Researcher: The target is the G domain of MnmE, a tRNA modification GTPase from Azoarcus. Where does our 63-residue minibinder sit?

Target: GMNVVLVGRPNVGKSSLLNQLAGEDRAIVTDVAGTTRDALREAIQIEGIPLHVIDTAGLRQTSDVVERIGIERTWREVERADVVLRVIDSEGAEEDALEAELAARCPSAAARITVVNKIDLLGLAPERTETAGAVRLRLSARSGDGVDLLRTELLRAAG

Starting binder: NLEEEFEEIKKALKDLNKIIRKLYRKIRKGEATDEEYDLKEQAFDEFMYLRMIAEVILEMLEQ

Folding the sequences together gives this model.
């Protein structure tokens, strides 16, 4: 399978985007009755492609030892990704810093896709652009507008 | 102690899962307020964070 990693700050719409991609009955949050490592790492599948979701909060600096270990493990998953989906809802210094960190840590062979979410709030139309090999998609996870652009990109990355 | 932390986190994950599922159903029906939509996003982000923490703690307990 192809390893797809979804990265974004809290509240950028990661949950809603995954719901749009996976369909309603395969909602991202499933049964957690299992307490094994395998149950905790259960992957979400989109069109048969496993997706690993990473919260940007796990990419921040911290003094807590357990959290620091978890954040470094999260970065190691990014370093092994076939596709990195960066979800943002705005531009600014914090998003520029995340992009720089991803550029430094992502494999050169990995596909890089930036998803600009919440275009319904910005009054923007869905759009796909590509600059220097990096794909940028504009969509609304809440309304579903433009999500087909992402499905197409993910299927293209799968080959 | 790590065992107690792990049990507390498992309980929190179960509670967050219930909240996320409830809010998701309201969103599907078009019945969710903007605040409920945001709450679901926040609960999902917290769930993923706690799942990361639980994974680390479980690994430490297995050593």
């Amino acid at each position: 399978g192809m390893n797809v990693v979804l990265v974004g700050r809290p509240n950028v719409g990661k949950s809603s985007l995954l719901n749009q991609l996976a369909g309603e009955d395969r909602a991202i949050v499933t049964d957690v009755a299992g307490t094994t490592r395998d149950a905790l790492r259960e992957a979400i599948q989109i069109e048969g492609i496993p997706l690993h979701v990473i919260d940007t909060a796990g990419l921040r600096q911290t003094s807590d030892v357990v959290e620091r270990i978890g954040i470094e493990r999260t970065w190691r998953e990014v370093e092994r990704a076939d596709v990195v989906l960066r979800v943002i809802d705005s531009e600014g210094a914090e998003e520029d810093a995340l992009e720089a960190e991803l550029a430094a840590r992502c494999p050169s062979a990995a596909a890089r896709i930036t998803v600009v979410n919440k275009i319904d709030l910005l009054g923007l139309a869905p759009e796909r652009t590509e600059t220097a090999g990096a794909v940028r998609l504009r969509l609304s996870a809440r309304s579903g507008d433009g999500v087909d652009l992402l499905r197409t990109e993910l299927l293209r990355a799968a080959g | 102690n790590l065992e107690e932390e792990f049990e507390e986190i498992k309980k929190a994950l179960k509670d967050l899962n219930k909240i996320i599922r409830k809010l998701y159903r309201k969103i599907r029906k078009g019945e969710a307020t903007d605040e409920e939509y945001d709450l679901k996003e926040q609960a999902f982000d917290e769930f993923m964070y706690l799942r990361m923490i639980a994974e680390v703690i479980l690994e430490m307990l297995e050593q």

Modeller: Its two helices lie across the target's phosphate-binding loop and neighbouring loops and helices. All structures and outcomes here are computed, not measured.

Researcher: Do N to A at position 17, Q to S at 42 and E to D at 59 make the binder stickier?

Modeller: Yes, it is predicted to be stickier and becomes the current lead. In helix 2, the shorter D59 keeps salt bridges to target R37 and R73 and nestles against R73; position 42 stays peripheral. In helix 1, A17 gives up a hydrogen bond to target T30. No single substitution can be credited.

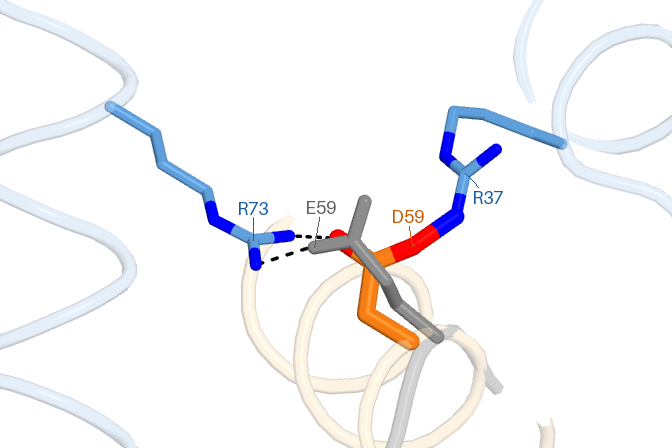
E to D at position 59 is shown with the old side chain gray, the new orange, and target R37 and R73 blue. Each close-up shows one of several predicted models, with close polar atoms joined by dashes; the description keeps to bonds found in a majority of the models.

Researcher: Is A to T at position 17, with E to F at 62, worth pursuing?

Modeller: Not for binding, which is predicted unchanged. T17 rests against target T30, but F62 forfeits a salt bridge to target R37.

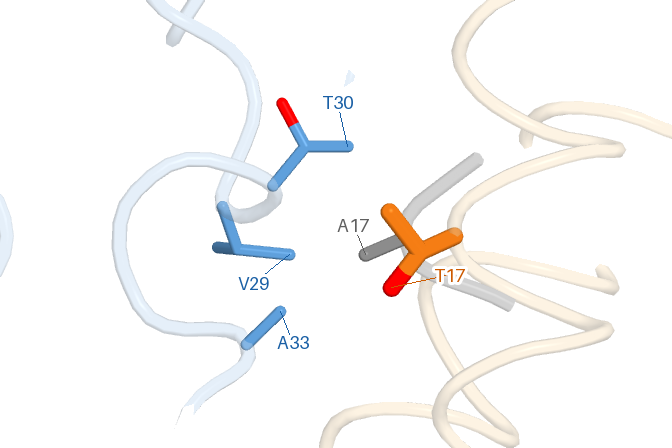
A to T at position 17 appears with target V29, T30 and A33.

Researcher: What do E to R at position 5 and L to Y at 58 do?

Modeller: They enhance predicted binding, and both are kept. Position 5, previously unengaged in helix 1, now pairs with target D64 and touches V66, plausibly because a positive charge suits that acid. In helix 2, Y58 lies against target R37 and L40 instead of T36 and R37.

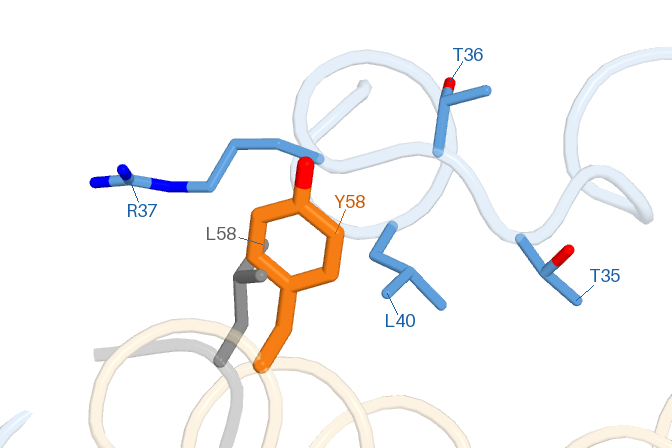
L to Y at position 58 appears with target T36, R37 and L40.

Researcher: Are Y to Q at position 24, K to N at 40 and E to D at 41 an improvement?

Modeller: No, modelled binding is neither better nor worse. Binder Q24 and N40 both hydrogen-bond to target S15, while the shorter D41 loses backbone bonds to target K14 and S15 but holds S16.

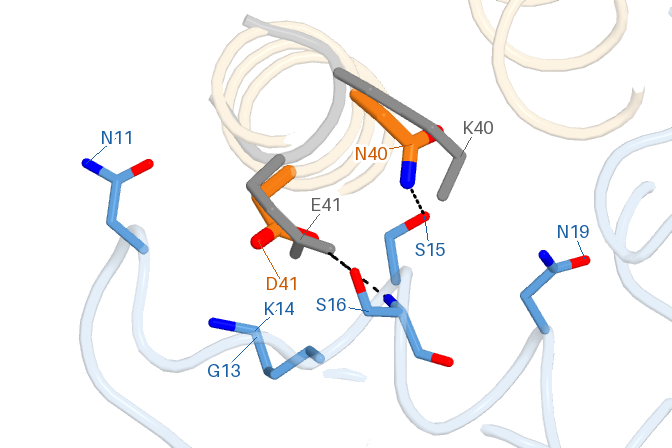
E to D at position 41 and K to N at 40 appear with target G13, S15 and S16.

Researcher: Do Y to Q at position 24, Y to W at 37 and K to N at 40 make it stickier?

Modeller: No, about equally sticky in the prediction. W37, in helix 2, loses tyrosine's hydrogen bonds to target S16 and R142 but covers both residues. Binder Q24 and N40 again bond to target S15.

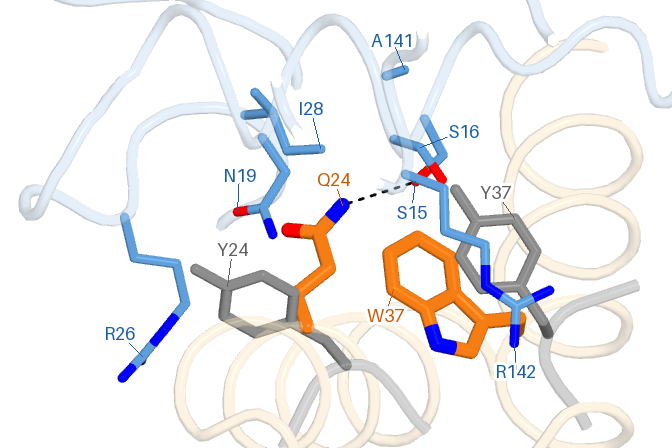
Y to Q at position 24 and Y to W at 37 appear with target S15, S16 and R142.

Researcher: Is K to R at position 14, with R to K at 51, worth pursuing?

Modeller: Not for predicted binding; it's unchanged. Binder R14 only grazes the target, and K51 preserves arginine's bonds to the backbone of target L40 and E42.

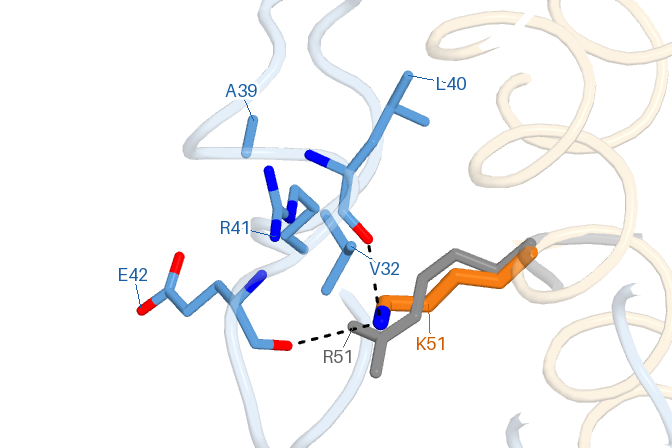
R to K at position 51 appears with target V32, L40 and E42.

Researcher: Explain what R to G at position 5, K to Y at 40 and Y to S at 58 do.

Modeller: They greatly impair predicted binding. G5 abandons target D64 and V66, and S58 leaves target L40 and scarcely reaches R37. Binder Y40 meets target S15 and N19, while neighbouring E41 loses contacts. Any of these could contribute.

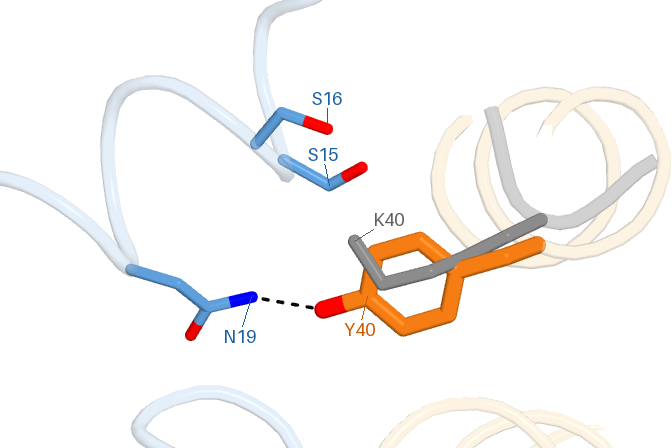
K to Y at position 40 appears with target S15, S16 and N19.

Researcher: Do T to S at position 33 and K to L at 40 improve binding?

Modeller: No, it is predicted to stay level. S33, in the binder's loop, makes no lasting contact. Binder L40 touches target S15 without lysine's hydrogen bond, suggesting that bond is dispensable.

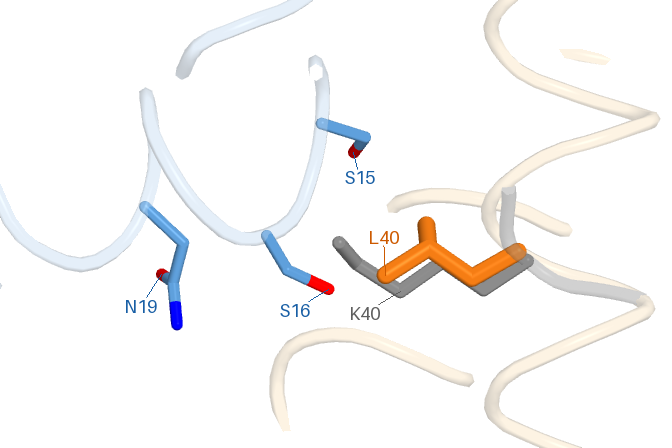
K to L at position 40 appears with target S15, S16 and N19.

Researcher: Is it stickier with A to L at position 17 and Y to Q at 37?

Modeller: No, modelled stickiness is similar. L17 gains nonpolar contact with target V29 and A33. Q37 holds target R142 but releases S16, and binder D34 loses its salt bridge.

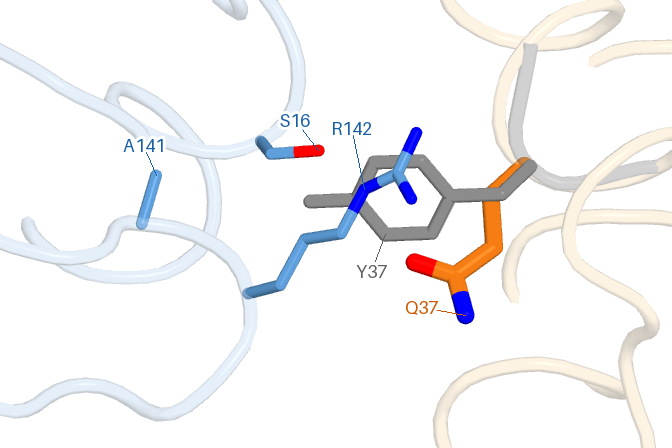
Y to Q at position 37 appears with target S16 and R142.

Researcher: Are D to W at position 34, M to Y at 52 and V to T at 56 worth pursuing?

Modeller: No, predicted binding is far worse. Along helix 2, W34 sacrifices the salt bridge to target R142, and T56 brings a hydroxyl beside nonpolar target V66 and I69. Y52 adds hydrogen bonds, but its ring may fit poorly at target G70, where methionine lay.

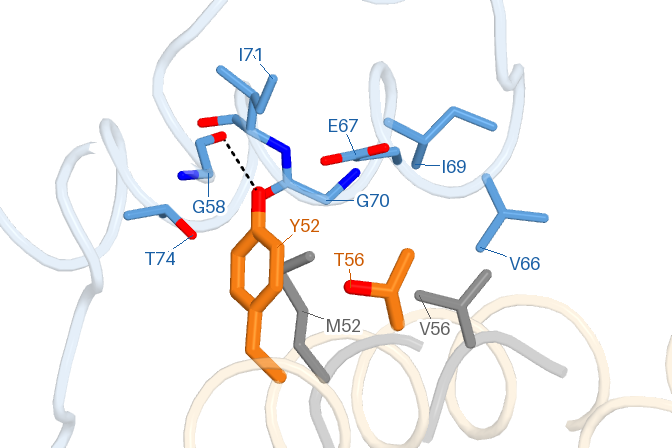
M to Y at position 52 and V to T at 56 appear with target V66, I69 and G70.

Researcher: What do Y to W at position 37 and K to L at 40 do?

Modeller: They leave predicted binding unchanged. Both give up hydrogen bonds but stay in contact, W37 with target S16 and R142, and the leucine with target S15.

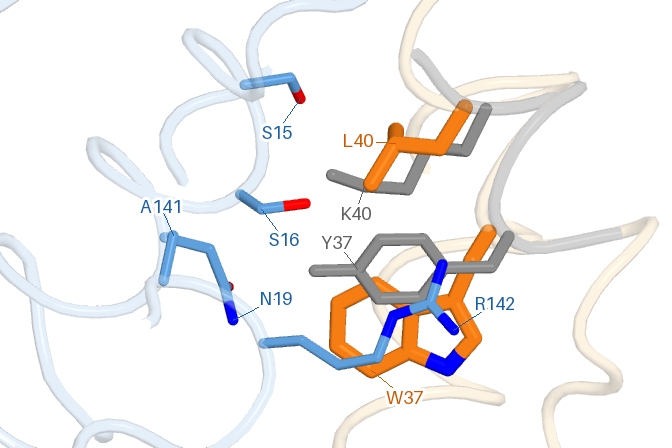
Y to W at position 37 and K to L at 40 appear with target S15, S16 and R142.

Researcher: Are R to D at position 21, R to Y at 28 and A to E at 32 an improvement?

Modeller: No, computed binding is about the same. Late in helix 1, D21 loosens contact with target A27, while Y28 bonds to target E24. The loop's E32 gains a salt bridge to target R142, without net benefit.

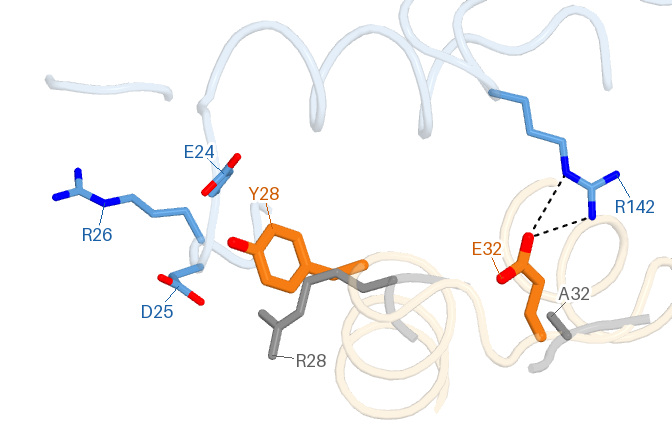
R to Y at position 28 and A to E at 32 appear with target E24, D25 and R142.

Researcher: Do R to H at position 5, D to L at 38 and M to L at 48 make it stickier?

Modeller: No, it is predicted to be less sticky. H5 loses target D64 and V66, a plausible cause given the glycine trial. However, L38 also loses a faint contact, and L48 meets target D55 as well as V53.

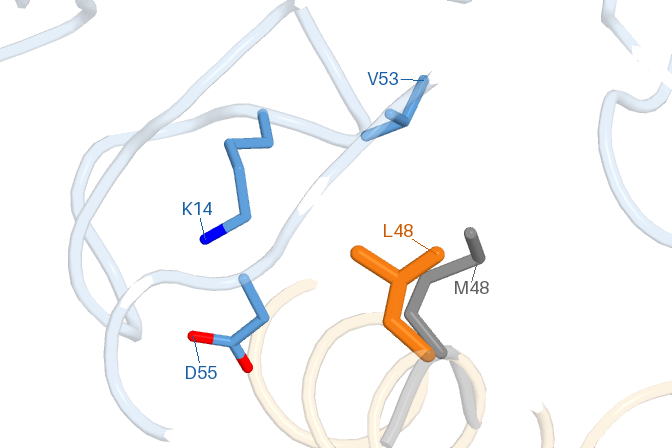
M to L at position 48 appears with target K14, V53 and D55.

Researcher: Is Y to Q at position 24, with R to K at 51, worth pursuing?

Modeller: Not for binding, where no change is expected. Q24 bonds to target N19, and K51 trades backbone hydrogen bonds for contact with target R41 and I44.

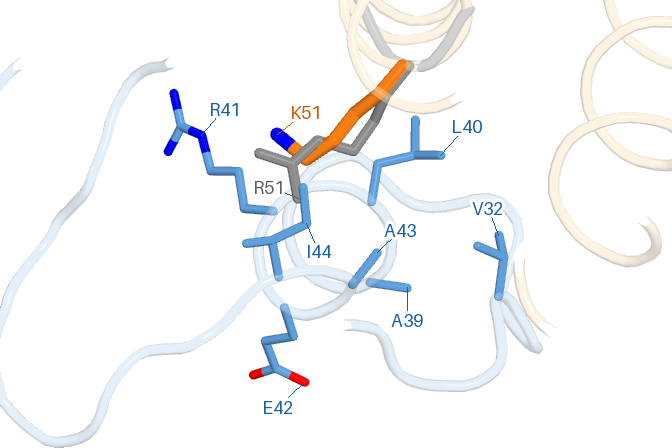
R to K at position 51 appears with target L40, R41 and I44.

Researcher: Explain what Y to S at position 24 and M to F at 52 do.

Modeller: They sharply impair modelled binding. The small S24 hardly reaches tyrosine's partners, target N19 and E24. F52 sets a ring against target G70 and R73, again suggesting poor aromatic fit.

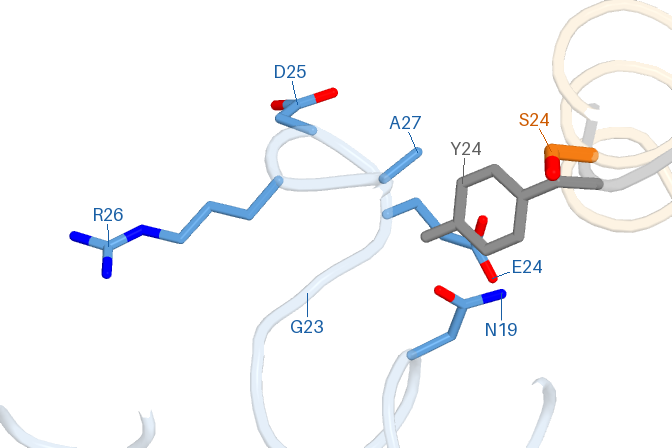
Y to S at position 24 appears with target N19 and E24.

Researcher: Are Y to W at position 37 and M to Y at 52 an improvement?

Modeller: No, a predicted regression. W37 keeps contact with target R142 and is tolerated in other trials, so suspicion falls on Y52, despite its new hydrogen bonds to target G70, I71 and T74.

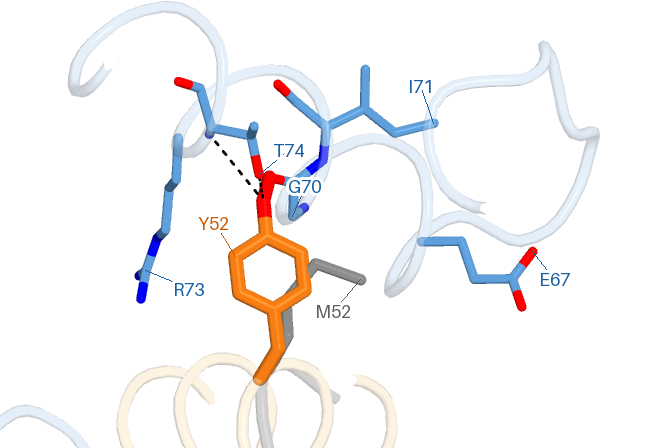
M to Y at position 52 appears with target G70, I71 and T74.

Researcher: Do K to R at position 14, D to Y at 38 and I to L at 53 make it stickier?

Modeller: Yes, slightly, by prediction, making this the current lead. Binder R14 now settles against target V32, Y38 skims target K118, L121 and R142, and L53 retains target V66 and E67. The contacts don't single out a cause.

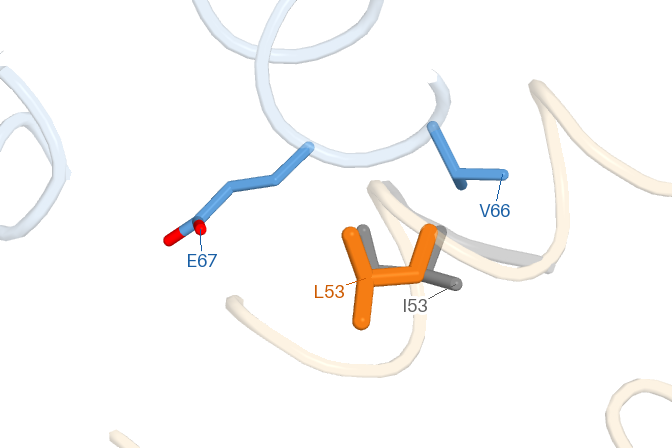
I to L at position 53 appears with target V66 and E67.

Researcher: Which design is best overall?

Modeller: That one, predicted to bind far better than the start, with a confidently modelled interface. It carries R5, R14, A17, Y38, S42, L53, Y58 and D59.

Final binder: NLEERFEEIKKALRDLAKIIRKLYRKIRKGEATDEEYYLKESAFDEFMYLRMLAEVIYDMLEQ

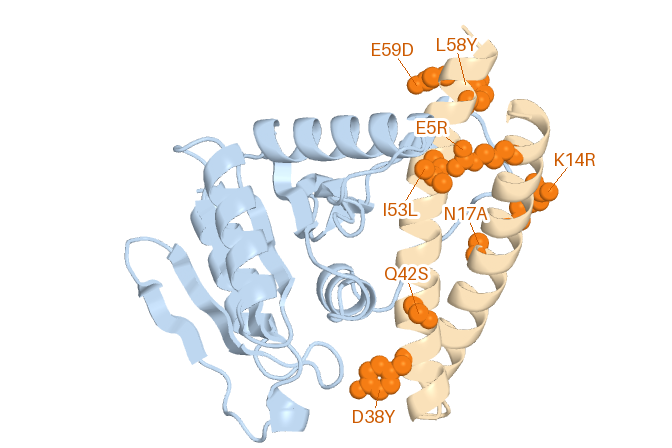
The final complex shows the target pale blue, the binder pale orange and the substituted side chains as orange spheres.

Researcher: What does this target want from a binder?

Modeller: The predictions favor an interface carried mainly by helix 2. Acids at binder positions 41 and 45 meet the phosphate-binding loop, while those at 34, 55 and 59 pair with target arginines. Binder F44, F47, M48, L53 and V56 supply nonpolar contact, though positions 44, 45, 47 and 55 are never varied.

They also favor arginine at 5 facing target D64, tyrosine at 58 against target R37 and L40, and flexible methionine at 52 over target G70. Binder positions 37 and 40 tolerate several side chains. They disfavor aromatic rings at 52, losing arginine at 5, and possibly serine at 24 or 58. Every trial combines substitutions, so these preferences remain inferences.